# Shaping a minibinder against a bacterial type-4 uracil-DNA glycosylase

The target was a bacterial type-4 uracil-DNA glycosylase, a repair enzyme that removes uracil from DNA.

Target sequence: MTDERTIAMERLREQGLGCTRCDLHLSGTHVVWGEGDLHAQVMLIGQGPGEQEAKAGRPFVGPSGEVLNEWLATTGIDRSKLWISNTIKHWATSLNERGRRVNRTPKTSEVQACRIWIEGELTIVAPKILVCIGAPSAQAIIDKKFKITESRGQWFKGPNDEDVIATFHPSYLIRLRAADVAAYDAAWAQVLDDFRAVAERAGELNIDLN

Its binding site included a helical stretch from Ser171 to Ala179, a strand and loop from Val102 to Thr105, and a patch from Lys147 to Thr149.

The starting binder, 78 residues long: MMSKERKKLIKLIREAKAEIMEDELAQGGQDDLDYEILLKLVELLKEAKAGKKPLSELKKKYKEYKEKYEKRKKEREQ

Folding the sequences together gives this model.
């Protein structure tokens, strides 16, 4: 007998795979749905897929995923215990001067159009803790005007009364390393503090993330 | 010792770099075109500090990169 969350998630995913609510589906890349433990008590929410995620149809499997895995391992969080998803399900792109597709910030209209899918995932998984990975995720989940450099590491309430914390996106760290190594080192330490806060809160709620 | 004009240009480049780092890298959606502009400003800052290129050339590059960023920022606000 397939459990009710599995049936509900399969139905939601099938609807999302055919989504044309905005123009991102015209990119011709795979929809990137969430994955992990459907009974997870902690859910990670990023912004959206990059190139490798779009090719694989899976979240956080490219360079950002490698960095995320390092943060989770360092802080004793088993990735297989989580549900991991994004607010945007397609890779948002623009063309550079050489005609190559590169990452673009999703438009507000695209985020709003895609919002029903992450809300559905939240309803089905029903986690107690949300971790917003990057400012666009925190803006979508916590507060439209959220400023991650001011408010990362603080606890908020989510749409279904979840405990919510935001931290920097791995791509910010990757890019920051090239631009300013001292800022990179500081940001890395802050992210580890944020994941330690997640592990601590999970322990207070008797959630096993190891 | 650096000229007053060169010190002023270095300050302007640092300010543009800091703005992109905060507004587009930290707060934004990981936009690669904004990141490319940031890397150009990082290189321009090194050139300005080294003092080996004409100030007029450095000012021209600064204006080009700043205008490109401001155009992109304005387009996102629409």
């Amino acid at each position: 007998m397939t459990d009710e969350r599995t049936i509900a998630m399969e139905r939601l995913r099938e609807q999302g795979l055919g989504c044309t609510r905005c123009d991102l589906h015209l990119s011709g890349t795979h929809v990137v749905w969430g994955e992990g433990d459907l009974h997870a008590q902690v859910m990670l929410i990023g912004q959206g897929p990059g190139e490798q995620e779009a090719k694989a149809g899976r979240p956080f499997v490219g360079p950002s995923g490698e960095v995320l895995n390092e943060w989770l391992a360092t802080t004793g969080i088993d990735r297989s215990k989580l549900w991991i998803s994004n607010t945007i399900k397609h890779w948002a792109t623009s063309l550079n001067e050489r005609g190559r597709r590169v990452n673009r910030t999703p438009k507000t209209s695209e985020v709003q159009a895609c919002r029903i899918w992450i809300e559905g995932e939240l309803t089905i998984v029903a986690p107690k803790i949300l971790v917003c990975i990057g400012a666009p995720s925190a803006q979508a989940i916590i507060d439209k005007k959220f400023k991650i450099t001011e408010s990362r590491g603080q606890w908020f309430k989510g749409p279904n009364d979840e405990d919510v914390i935001a931290t920097f996106h791995p791509s910010y760290l990757i890019r920051l390393r090239a631009a300013d190594v001292a800022a990179y080192d500081a940001a890395w330490a802050q992210v580890l503090d944020d994941f330690r806060a997640v592990a601590e809160r999970a322990g207070e709620l008797n959630i096993d993330l190891n | 010792m650096m000229s007053k004009e060169r010190k002023k240009l270095i300050k302007l480049i640092r300010e543009a770099k800091a703005e992109i780092m905060e507004d587009e890298l930290a707060q934004g959606g990981q936009d690669d075109l904004d990141y490319e502009i940031l890397l150009k400003l990082v290189e321009l800052l090194k050139e300005a500090k080294a003092g080996k290129k004409p100030l007029s050339e450095l000012k021209k590059k600064y204006k080009e990169y700043k205008e490109k960023y401001e155009k992109r920022k304005k387009e996102r606000e629409q």

This binder met the site mainly through its first two helices and the loop between them. Nothing was measured in a binding experiment; all structures and effects here were computed predictions. Each mutant was made from the best design so far, called the reference, and compared with it. All changes were in the binder.

## The connecting loop and its flanks

The first mutant had threonine in place of Gly29 and phenylalanine in place of Asp31, which according to the model likely diminished binding. The glycine backbone had hydrogen-bonded to target Gln47 and Thr105, and the aspartate to the backbone of that same threonine. Their replacements only grazed the target, and the binder shifted. Lost polar contacts may explain the result, though neither change was tested alone.

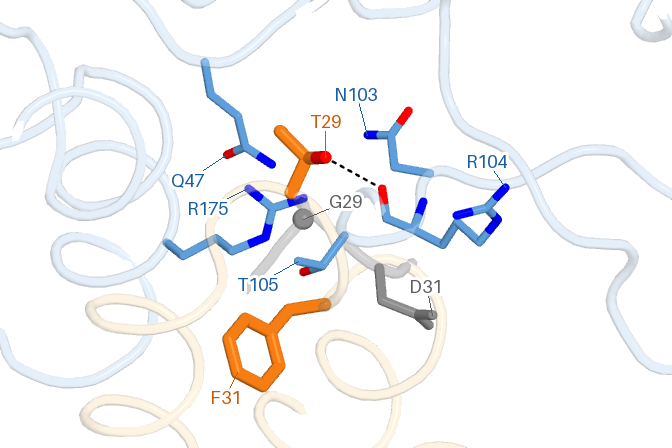
Threonine in place of Gly29 and phenylalanine in place of Asp31 near target Gln47, Thr105 and Arg175, with the old binder laid onto the new pose (old side chains gray, new ones orange, target residues blue). Each close-up shows one of several predicted models, with close polar atoms joined by dashes; the text counts only contacts that most of the models share.

With tyrosine in place of Gln27, the predicted bond with the target was about as strong as in the reference. At the end of the first helix, the glutamine had rested against target Lys147 and hydrogen-bonded to target Thr149 and the Ile148 backbone. Tyrosine lay against target Thr105 instead, while binder Met21 found new packing that may have offset the loss.

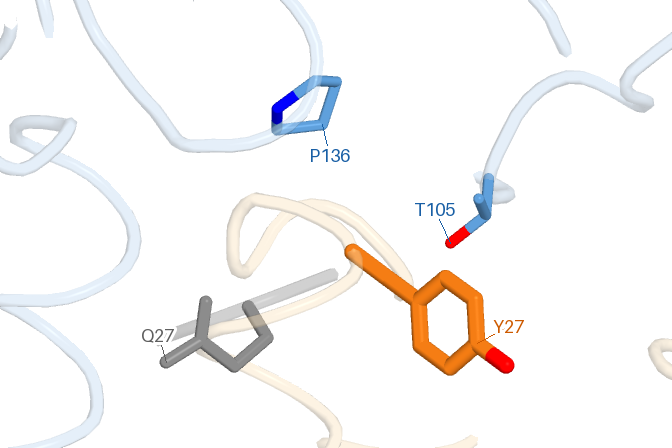
Tyrosine in place of Gln27 near target Thr105 and Pro136, with the old binder laid onto the new pose.

When the binder took on tyrosine in place of Lys17 and tryptophan in place of Gln30, its predicted engagement was severely impaired. The lysine, in the first helix, had only brushed target Ala179 and Asp180. The loop glutamine had sat against target Ser171, its backbone bonded to target Arg175. The mutant could not be placed reliably, so crowding by the bulky tryptophan remained only a guess.

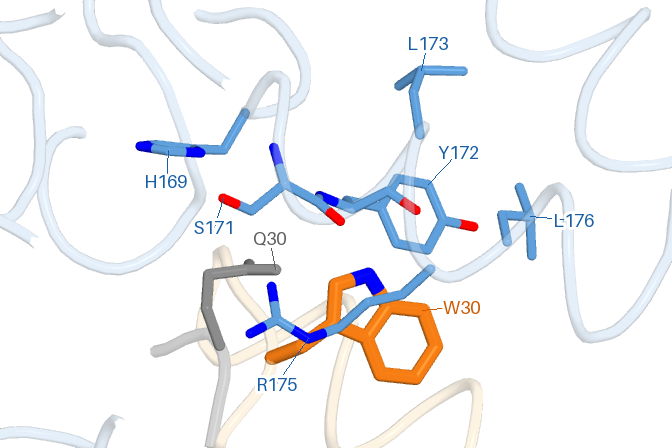
Tryptophan in place of Gln30 near target Ser171, Tyr172 and Arg175, with the mutant laid onto the earlier design's pose.

The model indicated that proline in place of Leu25, with glutamate in place of Asp32, likely diminished binding greatly. The leucine had leaned on target Tyr172 and Arg175, whereas proline found no lasting contact. At the start of the second helix, glutamate kept the backbone pairing with target Asn103 but lost aspartate's other hydrogen bonds there and its salt bridge to target Arg175. The binder moved, perhaps because proline, lacking an amide hydrogen, disturbed the first helix.

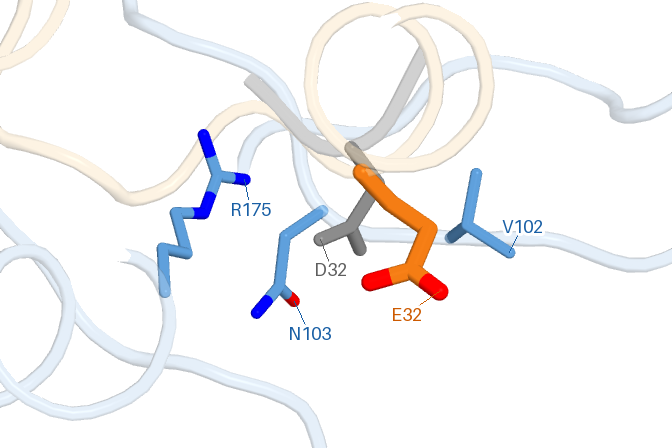
Glutamate in place of Asp32 beside target Val102, Asn103 and Arg175.

## The face toward target Tyr172, Arg175 and Ala179

In the mutant with methionine in place of Leu39, modelled binding was about as strong as in the reference. From the second helix, leucine had just reached target Ala178, while the longer methionine settled against target Ala178 and Ala179. The added nonpolar contact brought no evident benefit.

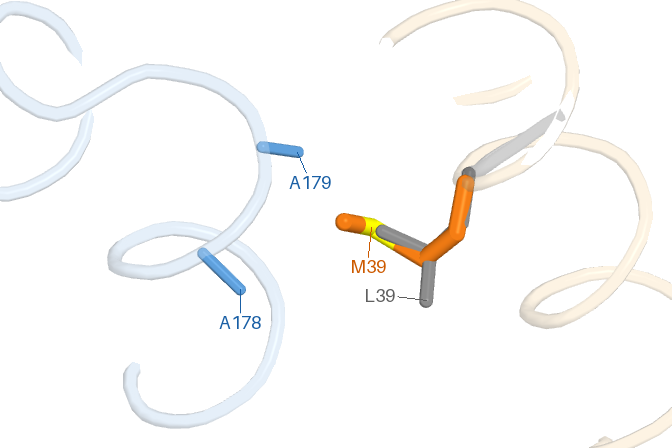
Methionine in place of Leu39 beside target Ala178 and Ala179.

Giving the binder asparagine in place of Gln30 and lysine in place of Tyr35 was predicted to impair engagement. The shorter asparagine lost glutamine's fit against target Ser171 and its backbone bond to target Arg175, and the binder repositioned. Lysine, in the second helix, still lay along that arginine, but a positive side chain is plausibly a poorer partner for it than an aromatic ring.

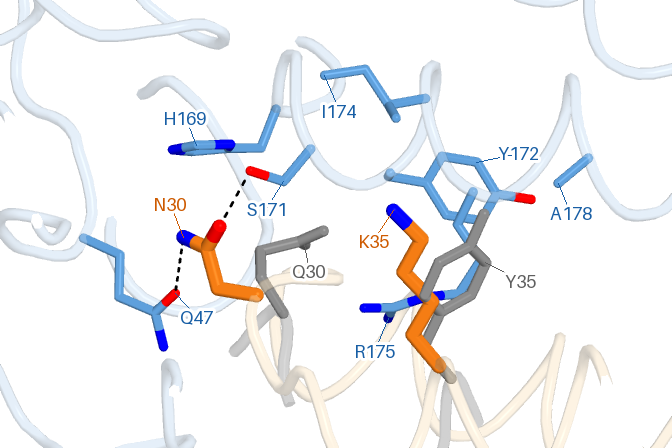
Asparagine in place of Gln30 and lysine in place of Tyr35 near target Gln47, Ser171 and Arg175.

By the model's account, tyrosine in place of Gln27 with aspartate in place of Gly29 likely had little effect on binding. Tyrosine again gave up glutamine's hydrogen bonds. As the binder shifted, aspartate nestled against target His169 and Tyr172, and its backbone bonded to target Ser171 and Arg175 instead of Gln47 and Thr105. Glycine was apparently replaceable in this setting.

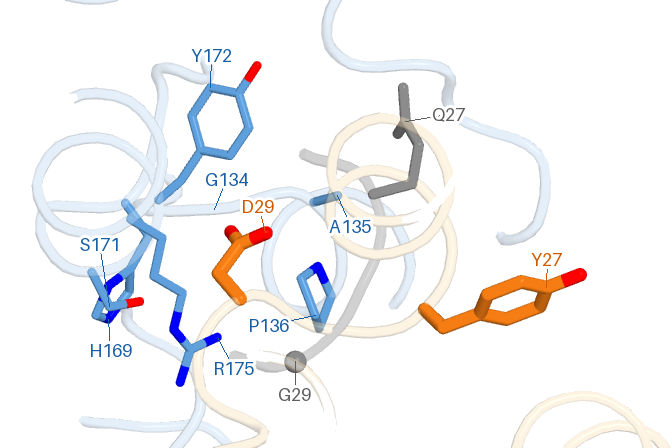
Aspartate in place of Gly29 and tyrosine in place of Gln27 near target Pro136, His169, Ser171 and Tyr172.

With phenylalanine in place of Asp32, computed binding roughly matched the reference. The binder shifted and lost the salt bridge to target Arg175, but contact with target Val102 and backbone pairing with target Asn103 survived. The charge therefore seemed dispensable, which suggested, without proving, that proline had been the greater problem in the earlier glutamate mutant.

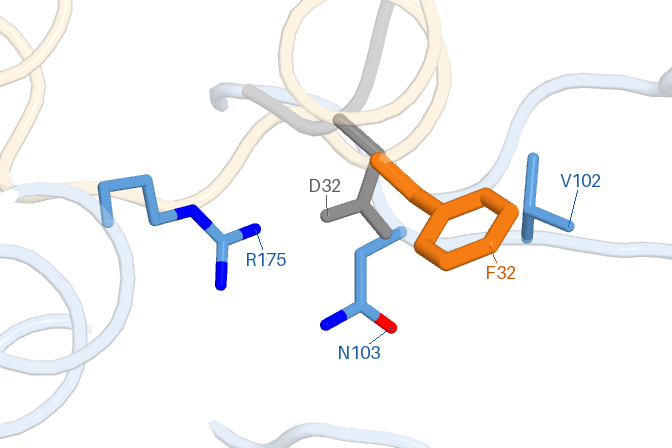
Phenylalanine in place of Asp32 beside target Val102, Asn103 and Arg175.

When the first helix carried histidine in place of Met21, engagement was expected to be preserved. Methionine had rested on target Asp180, whereas histidine only skimmed target Tyr172 and Leu176. In the altered pose, binder Glu24 formed a salt bridge with target Arg175, possibly compensating. The starting design was still the reference.

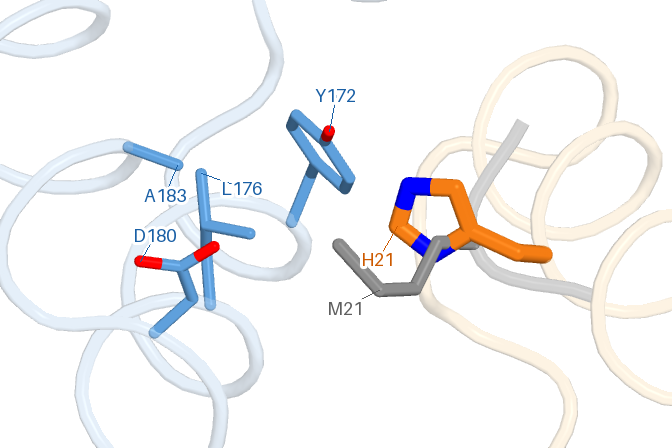
Histidine in place of Met21 near target Tyr172, Leu176 and Asp180.

According to the model, alanine in place of Leu25 likely enhanced binding. Leucine had contacted target Tyr172 and Arg175, and alanine kept only the tyrosine. Neighbouring binder Glu24 now lay against that ring and formed a salt bridge with the arginine, although binder Glu22 lost its hold on target Thr149. A small residue that, unlike proline, favors a helix may have made room for its neighbour. This mutant became the reference.

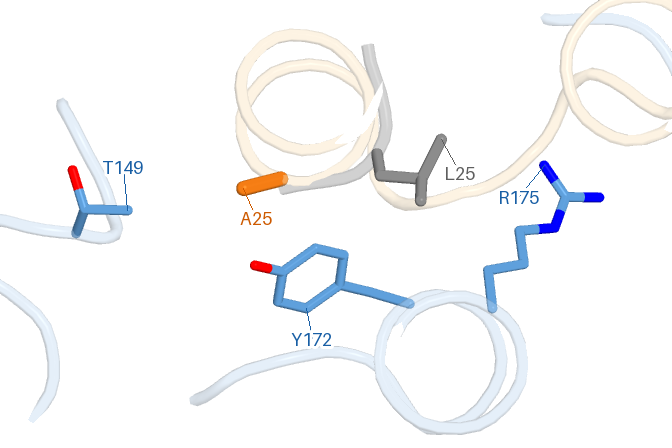
Alanine in place of Leu25 near target Thr149, Tyr172 and Arg175.

## The second and third helices

In the mutant with methionine in place of Gln30 and glutamate in place of Lys68, the predicted bond was weaker than in the reference. Methionine lay against target Gln47, just as the loop glutamine now did. In the third helix, however, lysine's salt bridge with target Glu97 gave way to neighbouring negative charges. Repulsion was the likelier explanation, though the changes were not separated.

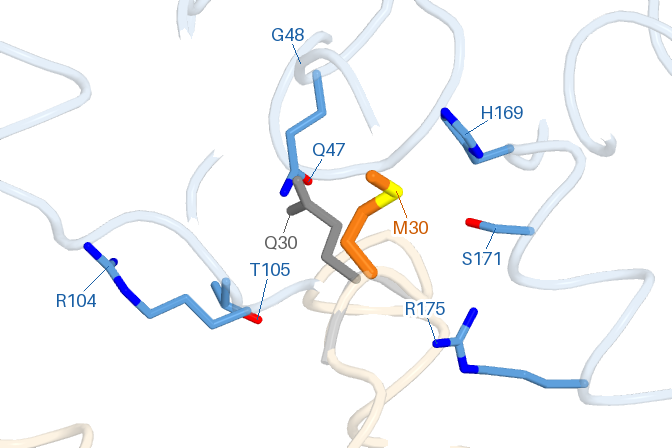
Methionine in place of Gln30 near target Gln47, His169 and Ser171.

With alanine in place of both Leu38 and Leu39, the binder's modelled engagement was greatly impaired. The first leucine had covered target Ala179, and the second had lightly touched target Ala178. Neither alanine kept a consistent contact. Such small target residues probably need a sizeable nonpolar side chain to reach them from the second helix.

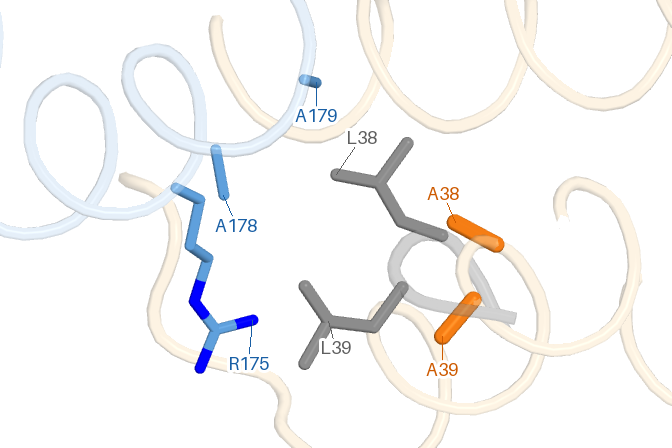
Alanine in place of Leu38 and Leu39 near target Arg175, Ala178 and Ala179.

## The first helix and the turn beyond it

The model suggested that valine in place of Gln27 likely diminished binding. In this reference, glutamine made only glancing contact with target Gln47, Thr105 and Pro136, and valine did the same, so the contacts did not explain the result. Valine branches close to the backbone, unlike glutamine or the tyrosine tolerated earlier, and may have suited the helix less well.

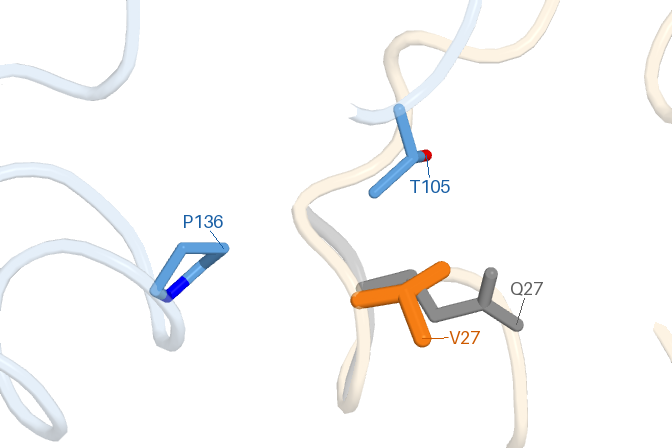
Valine in place of Gln27 near target Thr105 and Pro136.

In the mutant with glycine in place of Asp31, computed binding was far weaker than in the reference. The backbone hydrogen bond to target Arg175 remained, but aspartate's contact with target Arg104 disappeared. Removing a negative side chain from this positive neighbourhood may have been costly, and glycine may also have loosened the loop.

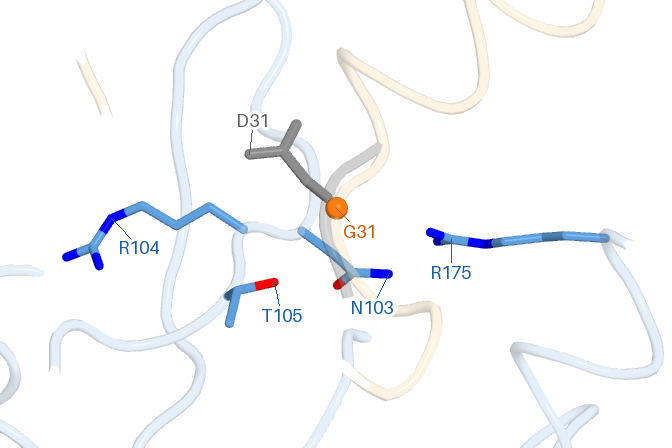
Glycine in place of Asp31 near target Arg104, Thr105 and Arg175.

When the binder took on tyrosine in place of Glu24 and glutamate in place of Ala26, its predicted engagement was enhanced. Tyrosine kept the contact with target Tyr172 and traded the salt bridge to target Arg175 for packing and a hydrogen bond. Alanine had scarcely reached the target, but the new glutamate lay along target Lys147 and Ile148. It hydrogen-bonded to the backbone of target Ile148 and Thr149 and to the threonine side chain, while its own backbone bonded to target Gln139.

Backbone amides and a hydroxyl are good partners for a carboxylate, and aromatic rings sit well against arginine, so either change could have helped. Binder Lys17 also gained a salt bridge to target Asp180. Both changes joined Ala25 in the new reference.

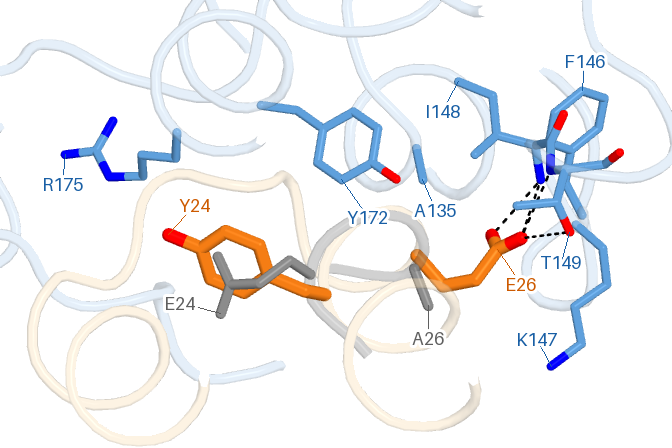
Glutamate in place of Ala26 and tyrosine in place of Glu24 near target Lys147, Ile148, Thr149, Tyr172 and Arg175.

From what the model showed, isoleucine in place of Lys17 with alanine in place of Gly29 likely diminished binding. Isoleucine could supply neither lysine's salt bridge to target Asp180 nor its hydrogen bond to the backbone of target Ala179. Alanine kept glycine's bond to target Ser171 and bonded to target Arg175, but rested against target Tyr172 instead of pairing with its backbone. Either the lost charge or the altered loop could have been responsible, and the reference was kept.

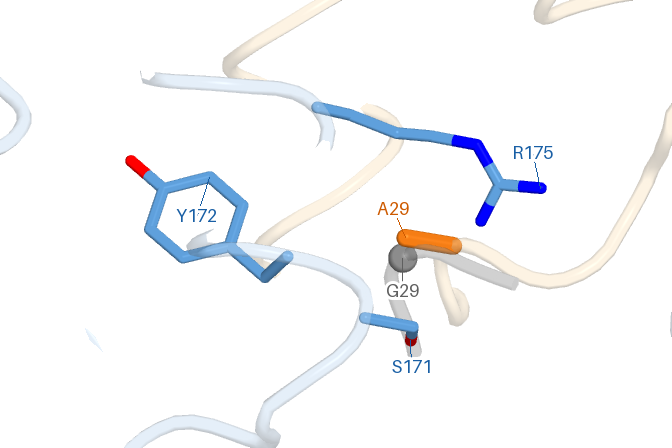
Alanine in place of Gly29 beside target Ser171, Tyr172 and Arg175.

## The whole interface

The best design carried tyrosine in place of Glu24, alanine in place of Leu25 and glutamate in place of Ala26. It was predicted to bind far better than the starting design, with a confidently modelled interface.

Final sequence: MMSKERKKLIKLIREAKAEIMEDYAEQGGQDDLDYEILLKLVELLKEAKAGKKPLSELKKKYKEYKEKYEKRKKEREQ

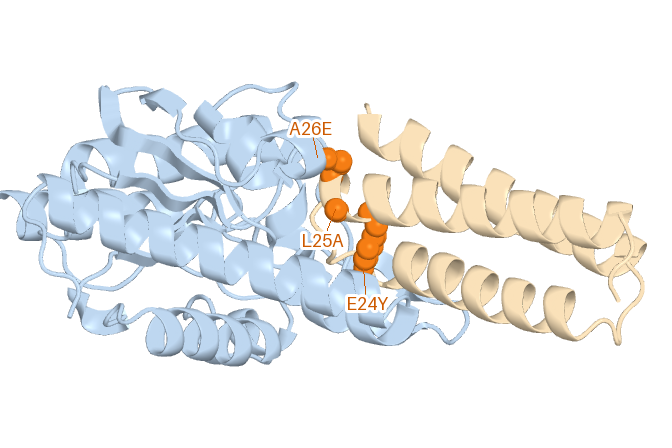
The final complex, with the target pale blue, the binder pale orange and the changed side chains of Tyr24, Ala25 and Glu26 as orange spheres.

In the binder's first helix, the predictions favored a small, helix-forming residue at position 25. They also favored, as a pair, a hydrogen-bonding aromatic at 24 against target Tyr172 and Arg175 and a long acidic side chain at 26 reaching target Ile148 and Thr149. In the loop they favored aspartate at 31, beside target Arg104. In the second helix they favored nonpolar bulk across 38 and 39, over target Ala178 and Ala179, while position 32 paired with the backbone of target Asn103 with every side chain tried.

Less certain evidence, from paired changes, supported keeping binder Gly29, Gln30 and Tyr35, along with lysines at 17 and 68 facing target Asp180 and Glu97. The predictions argued against proline at 25, valine at 27, glycine at 31, trimming both leucines at 38 and 39, and placing a negative charge beside target Glu97.